Nanobody design against a Paracoccaceae JAB domain protein

The target was a JAB domain-containing protein from Paracoccaceae, and the sequence used may represent just one of its domains.

Target sequence: MAHRETEQFRILFLDRKNVLIADEEQSKGTVDHVPVYPREVVKQALELNASALILVHNHPSGDPTPSEADITITHQIAHALTVMGITLHDHLIIGKSRELSFRAEGLI

Starting nanobody (VHH): QVQLVESGGGLVQPGRSLRLSCAASGYTGSIVNMAWYRQAPGKQRELVASILIIGITEYADSVKGRFTISRDNGKNTVYLQMNSLKPEDTAVYYCNVRFSDYWGQGTQVTVSS

A model of the two together, with the target as the first chain:
């Protein structure tokens, strides 16, 4: 997963026991950009009856530091999910030699 | 009923290795995020390592390069290989389904001469 040529965005959908019910790769982006739409994330979560989600994506640069766009989209998704009673557990950014957790960094 | 059972703890000399195992039962599918935490006397419980079902791992800075987390998805079993153990690694180590109330009973690891 690390060192992908482009950004790839995955969503792990979980039930109440944190068991994986779906693992969905979203649309592939180009350099430093993946078009992720909060309404589509919420739609998928509701259709699957998911209780929680984990977001995962890579940075082609190998640096897992979140961009402003990463922070903004994560916040939008988290807010929308909270309104629907669904938990965003974390957003993990995959770099070359390490990963970054939004929750560990206090970003969500 | 979900049960997490740790094993592999013990008393070892500094510089030696231990391998911890945690078997989860009572699940009908694969657990997404499994983790090891530890709690030393007088300290708060801290994350040691976690592993996602897709193989992505996270480590505390204090154990990077020495500890390796791995999993057997077919058995909902997680392992912690602890190399180059130091006295400061002494703690009760707990297995956890991350972001849940499911915890194991803990296994004692003691590193001393």
């Amino acid at each position: 997963m690390a060192h992908r040529e482009t950004e790839q965005f995955r969503i792990l959908f979980l039930d109440r026991k944190n068991v994986l019910i779906a693992d969905e790769e979203q649309s592939k982006g180009t350099v430093d950009h993946v078009p992720v739409y909060p309404r589509e994330v919420v739609k998928q979560a509701l259709e699957l009856n998911a209780s929680a989600l984990i977001l995962v994506h890579n940075h082609p640069s190998g640096d897992p530091t979140p961009s402003e766009a990463d922070i903004t989209i994560t916040h939008q998704i988290a807010h929308a999910l909270t309104v629907m009673g669904i938990t965003l557990h974390d957003h993990l950014i995959i770099g070359k030699s390490r990963e970054l957790s939004f929750r560990a960094e206090g970003l969500i | 009923q979900v049960q997490l059972v740790e094993s592999g703890g013990g008393l070892v000399q500094p510089g030696r290795s231990l391998r911890l195992s945690c078997a989860a039962s009572g699940y009908t599918g694969s657990i997404v995020n499994m983790a090891w935490y530890r709690q030393a006397p007088g300290k708060q419980r801290e994350l040691v390592a976690s592993i996602l079902i897709i193989g992505i791992t996270e480590y505390a800075d204090s154990v990077k390069g020495r500890f390796t987390i791995s999993r057997d998805n077919g058995k909902n079993t997680v392992y912690l290989q602890m190399n180059s153990l130091k006295p400061e690694d002494t703690a009760v180590y707990y297995c956890n389904v991350r972001f849940s109330d499911y915890w194991g009973q803990g296994t004692q690891v003691t590193v001393s001469s």

The site on the target combined a loop running from Lys17 to Leu20 with a hydrophobic patch of strand residues, including Leu12, Leu14, Leu92 and Ile94. The polar His89, Asp90, Glu99, Ser101 and Arg103 lay around it. Residues are numbered sequentially along each chain, not by an antibody scheme.

All structures and binding outcomes here were computed, not measured. Each variant was compared with the parent sequence, meaning the best design up to that point, and every mutation was in the binder.

Ser30→Leu/Glu58→Arg ranked better than the starting design and became the parent sequence. In CDR2, Glu58 had only grazed the target's Ser101 and Ala104, whereas Arg58 lay against Glu99 and Ser101 and hydrogen-bonded to the Glu99 backbone. A positive side chain plausibly suited this acidic neighbour better. In CDR1, position 30 kept its backbone hydrogen bond with target Leu20. Binder Ile54 also gained contact with target Leu12 and Val56, while binder Ile56 lost touch with Glu99 and binder Arg98 lost its backbone hydrogen bond to target Asn18. Neither mutation was tested alone, so the credit could not be divided.

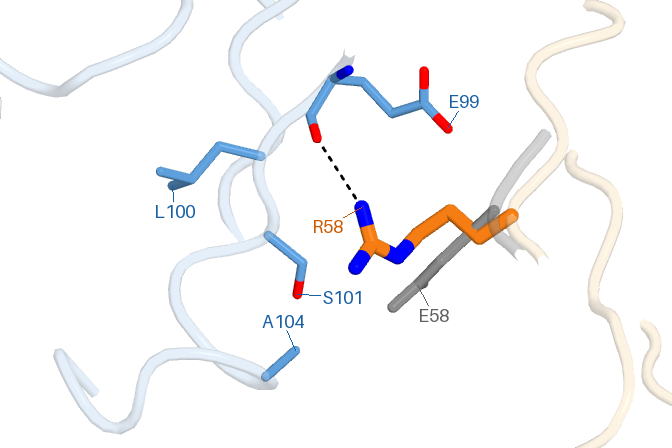
Glu58→Arg beside target Glu99, Leu100, Ser101 and Ala104, with the old side chain gray, the new one orange and target residues blue. Throughout, dashed lines are the polar contacts of just the one model drawn; the description keeps to bonds found in a majority of the models.

Tyr27→Gln was predicted to bind far more weakly. The CDR1 tyrosine had rested against the target's Lys17 and Val19, and with glutamine the nanobody could not be placed reliably. Glutamine can form hydrogen bonds, but it probably lacked the broad, flat surface needed to cover a valine and the aliphatic part of a lysine.

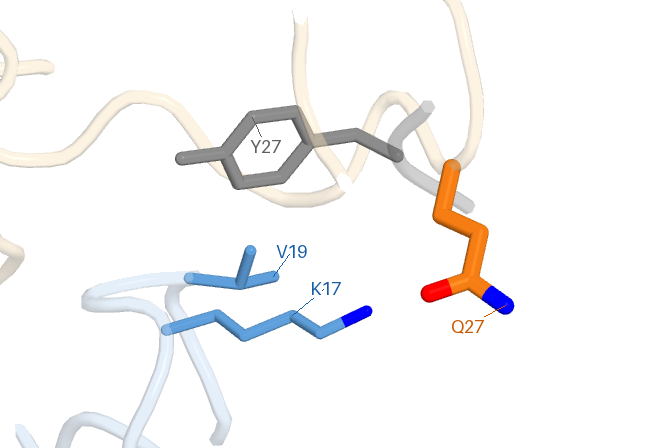
Tyr27→Gln overlaid on the parent's pose, with target Lys17 and Val19.

Thr57→Tyr ranked worse. This CDR2 position made only marginal contact with target Glu99 before and after, so the larger ring gained nothing. Meanwhile the adjacent binder Arg58 lost its contact with target Ser101, which suggested an indirect cost through a shift in the loop.

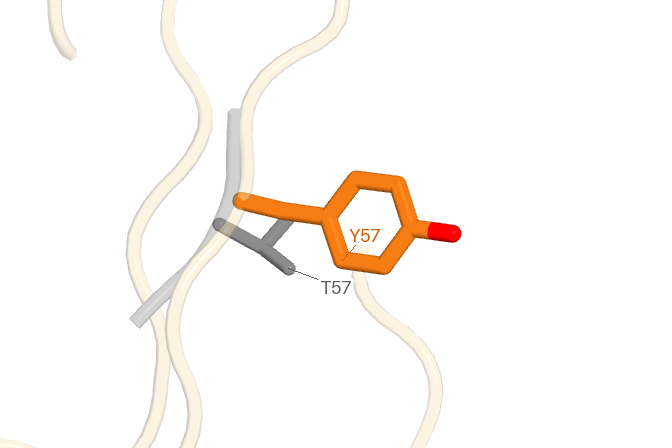
Thr57→Tyr, with no target residue near enough to be drawn.

With Ile56→Met, the modelled interface deteriorated sharply. The CDR2 isoleucine had sat against target Ile94, and the methionine variant had no dependable binding geometry. Both side chains are hydrophobic, so shape may have mattered: isoleucine is compact and branched, while methionine is longer and more flexible.

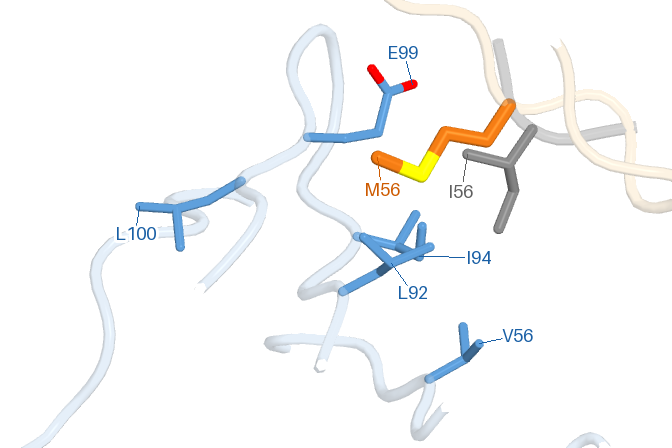
Ile56→Met among target Val56, Leu92, Ile94, Glu99 and Leu100.

Leu30→Tyr/Thr57→Asp was expected to reduce affinity greatly, and its position on the target was uncertain. Binder Leu30 had hydrogen-bonded to target Leu20 through the backbone, and Thr57 had just brushed target Glu99. An aspartate might have been repelled by that glutamate, or a bulky tyrosine might have disturbed the backbone pairing. The two effects could not be separated.

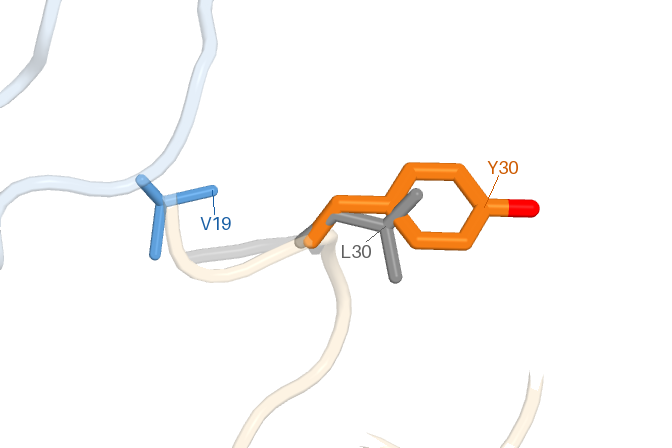
Leu30→Tyr near target Val19.

Phe99→Leu ranked far worse. In the parent sequence, this CDR3 ring lay against target His89, and the leucine variant yielded no trustworthy complex. Leucine kept the hydrophobic character but gave up the flat aromatic face, which may have been what suited the histidine.

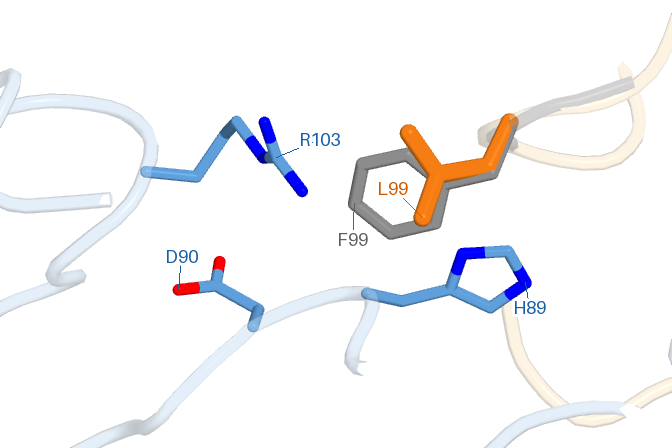
Phe99→Leu overlaid on the parent's pose, with target His89, Asp90 and Arg103.

Phe99→Gln was also predicted to bind much more weakly, with no well-defined placement. A polar amide might have seemed a reasonable partner for target His89 and its charged neighbours, yet it did not substitute for the ring. Taken with the leucine result, this pointed to a preference for an aromatic side chain at binder position 99.

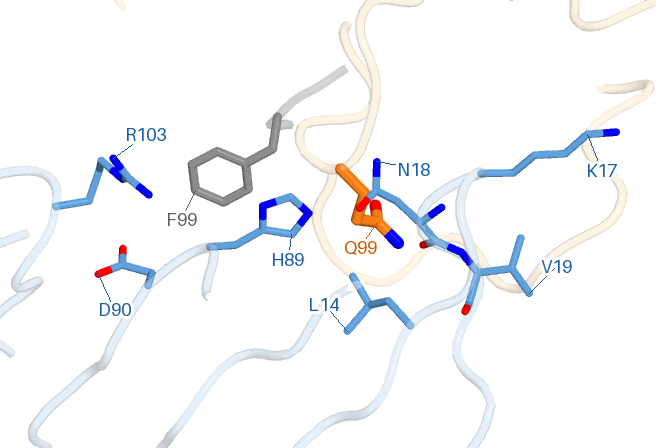
Phe99→Gln overlaid on the parent's pose, with target residues including Asn18, His89, Asp90 and Arg103.

Val32→Ile caused a large deterioration in the modelled interface, leaving the binding mode unresolved. Val32 in CDR1 had done double duty, touching target Leu14 and Leu20 with its side chain and hydrogen-bonding to the Asn18 backbone with its own. Isoleucine adds only one carbon, so the space was probably tight enough that extra bulk pushed the backbones apart.

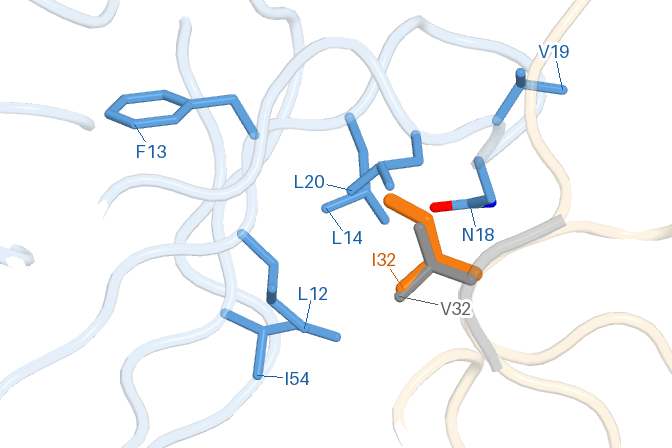
Val32→Ile overlaid on the parent's pose, with target residues including Leu14, Asn18 and Leu20.

Leu30→Phe/Leu52→Lys ranked much worse and could not be docked convincingly. Binder Leu52, in CDR2, had made a hydrophobic contact with target Leu92, and burying a charged lysine there would probably be costly. However, the variant also put a ring at position 30, beside the backbone bond to target Leu20, so either mutation could have been responsible.

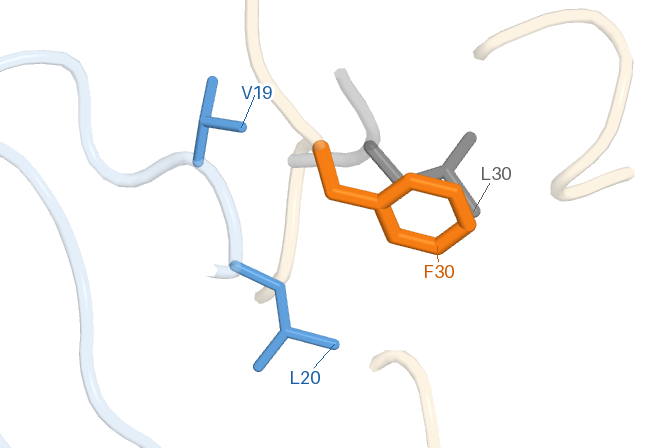
Leu30→Phe overlaid on the parent's pose, with target Val19 and Leu20.

For Val32→Phe/Arg58→His, a steep loss of affinity was expected, and no reliable arrangement emerged. Phenylalanine was far larger than the valine that had fitted against target Leu14 and Leu20, consistent with the crowding inferred for isoleucine. Histidine, shorter and mostly uncharged, was also unlikely to reproduce the arginine's contacts with target Glu99 and Ser101. Their separate costs were unknown.

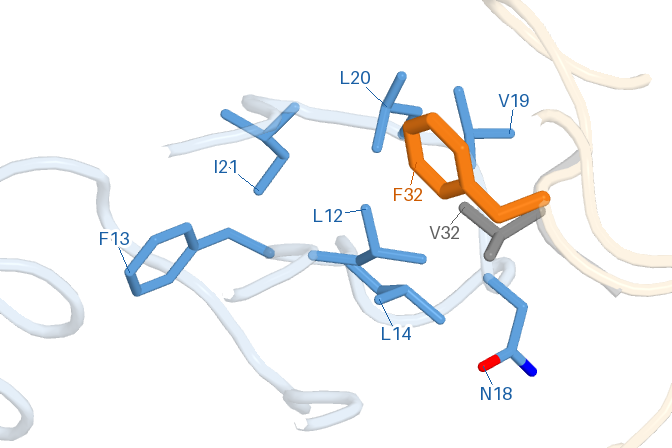
Val32→Phe overlaid on the parent's pose, with target residues including Leu12, Leu14, Asn18 and Leu20.

Gly29→Asp/Ile31→Val was predicted to bind far more weakly, without a credible bound position. Both CDR1 residues had been peripheral, with Gly29 skimming target Val19 and Ile31 skimming Asn18 and Val19, so the contacts did not explain the result. Replacing glycine may have restricted the shape of the loop.

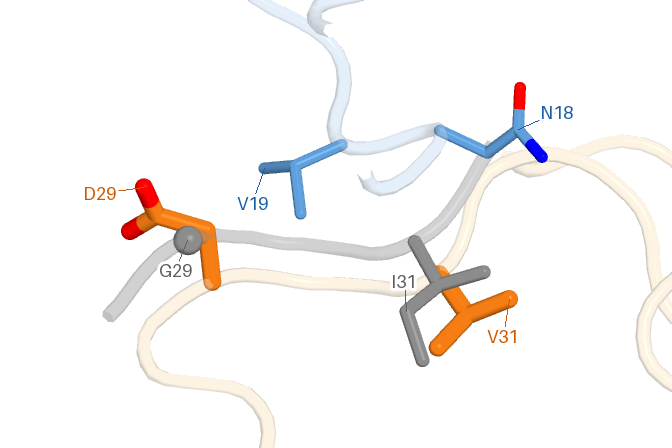
Gly29→Asp and Ile31→Val near target Asn18 and Val19.

Val32→Ile/Arg58→Thr ranked far below the parent sequence, and its placement was again uncertain. It enlarged the side chain facing target Leu14 and Leu20 and removed the long, positive one that had reached target Glu99. Because Val32→Ile alone had already ranked far worse, this variant said little about threonine at position 58.

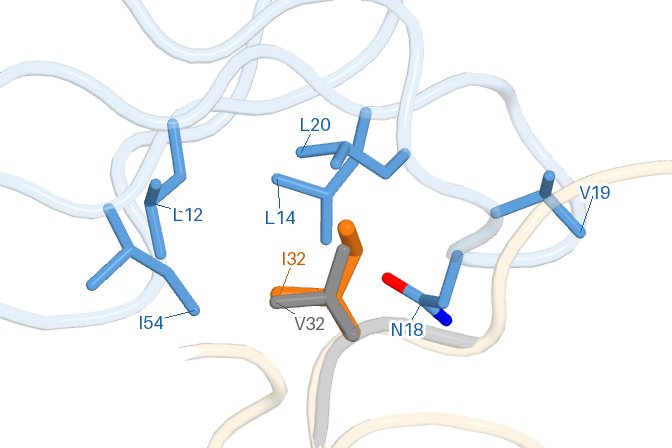
Val32→Ile overlaid on the parent's pose, with target residues including Leu14, Val19 and Leu20.

Tyr27→Trp was predicted to bind far more tightly and became the parent sequence, retaining Leu30 and Arg58. Where tyrosine had leaned on target Lys17 and Val19, tryptophan kept the Val19 contact and hydrogen-bonded to the Lys17 backbone, a kind of bond that Tyr27 had made in the starting design. CDR3 also engaged target Asn18 more closely: binder Val97 gained contact with it, and Arg98 recovered its backbone hydrogen bond. The indole offers both a wide nonpolar face and an NH donor, which may have seated the target loop better. This fitted the poor result with glutamine, which offered a donor but no ring.

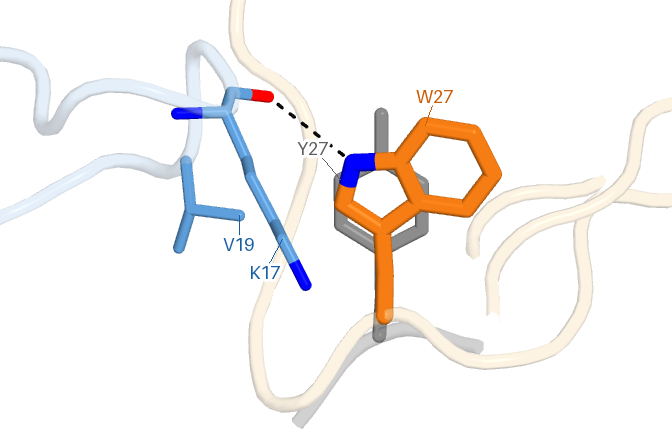
Tyr27→Trp beside target Lys17 and Val19.

Tyr102→Gly made the modelled interface much worse, and the complex was no longer well defined. In the new parent sequence, this CDR3 tyrosine lay against target Lys17. Glycine removed that surface entirely and may also have made the loop too flexible.

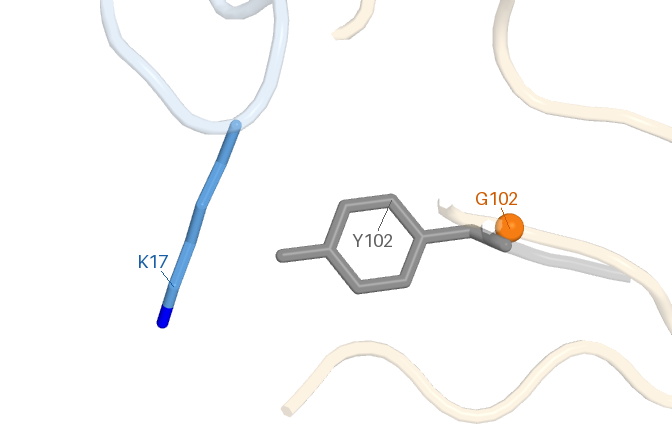
Tyr102→Gly overlaid on the parent's pose, with target Lys17.

Val97→Ile/Phe99→Leu was expected to reduce affinity severely and gave no dependable binding mode. Binder Val97 had touched target Asn18, while Phe99 by now contacted target Asp90 and Arg103 as well as His89. Leucine at position 99 had ranked far worse in the earlier parent, so losing the ring could have been enough. The effect of Ile97 remained unknown.

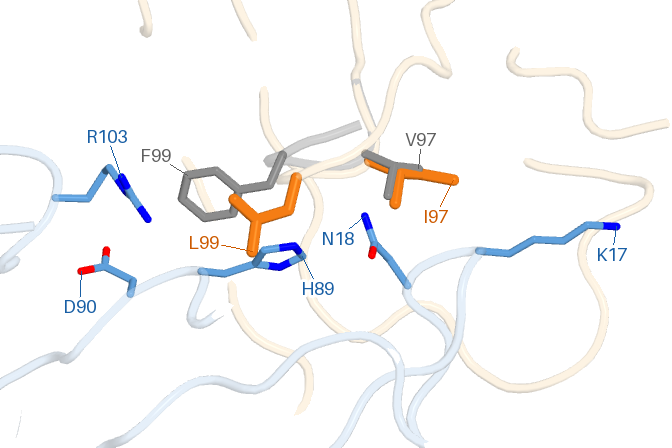
Val97→Ile and Phe99→Leu overlaid on the parent's pose, with target Lys17, Asn18, His89, Asp90 and Arg103.

Ile31→Val/Phe99→Val ranked far worse, with no convincing fit to the target. Binder Ile31 had been only lightly in touch with target Asn18 and Val19, whereas Phe99 had spanned His89, Asp90 and Arg103. A small valine was unlikely to cover that surface, in line with the other replacements of Phe99. Still, Ile31→Val was never tested alone and could have contributed.

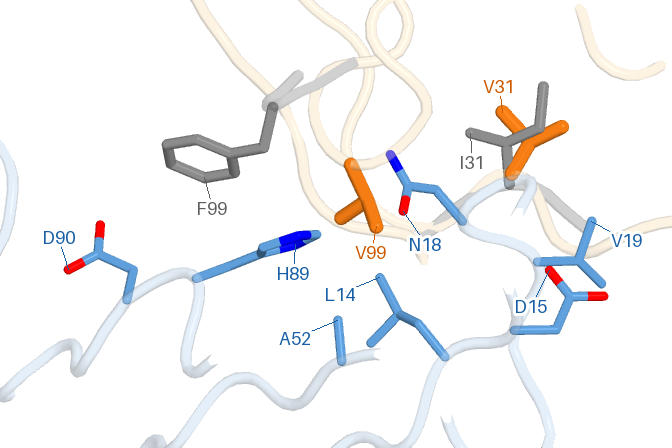
Ile31→Val and Phe99→Val overlaid on the parent's pose, with target residues including Asn18, Val19, His89 and Asp90.

The best design overall carried Tyr27→Trp/Ser30→Leu/Glu58→Arg. It ranked far better than the starting nanobody, although confidence in its predicted interface was only moderate. In this model, binder Arg58 formed a salt bridge with target Glu99.

Final sequence: QVQLVESGGGLVQPGRSLRLSCAASGWTGLIVNMAWYRQAPGKQRELVASILIIGITRYADSVKGRFTISRDNGKNTVYLQMNSLKPEDTAVYYCNVRFSDYWGQGTQVTVSS

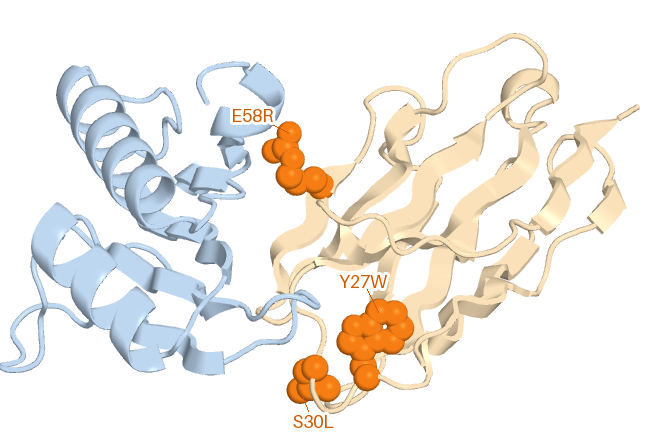
The final complex, with the target pale blue, the binder pale orange and the side chains that differ from the start as orange spheres.

Overall, the predictions favored a binder that gripped the target's Lys17 to Leu20 loop through backbone hydrogen bonds, made by binder residues 30, 32 and 98, and surrounded the area with aromatic side chains. Tryptophan was the best residue tried at binder position 27, facing target Lys17 and Val19. Tyr102 was favored against target Lys17, and Phe99 against His89, Asp90 and Arg103. Binder position 32 appeared to need a side chain as small as valine beside target Leu14 and Leu20.

On the target's strands, the favored design used branched hydrophobic residues in CDR2: Leu52 against target Leu92, Ile54 against Arg10, Leu12 and Val56, and Ile56 against Ile94, with Ile53 reaching the loop's Leu20. Ile53 and Ile54 were never varied. Arginine at binder position 58 complemented target Glu99, though its benefit was seen only together with Leu30.

The predictions argued against removing the rings at binder positions 27, 99 and 102, enlarging Val32, or placing methionine at 56 or tyrosine at 57. Rings at 30 and charges at 29, 52 or 57 were also disfavored, but only in paired mutations. Even conservative swaps could lose the modelled complex, suggesting that this site selected for side-chain shape as well as hydrophobicity.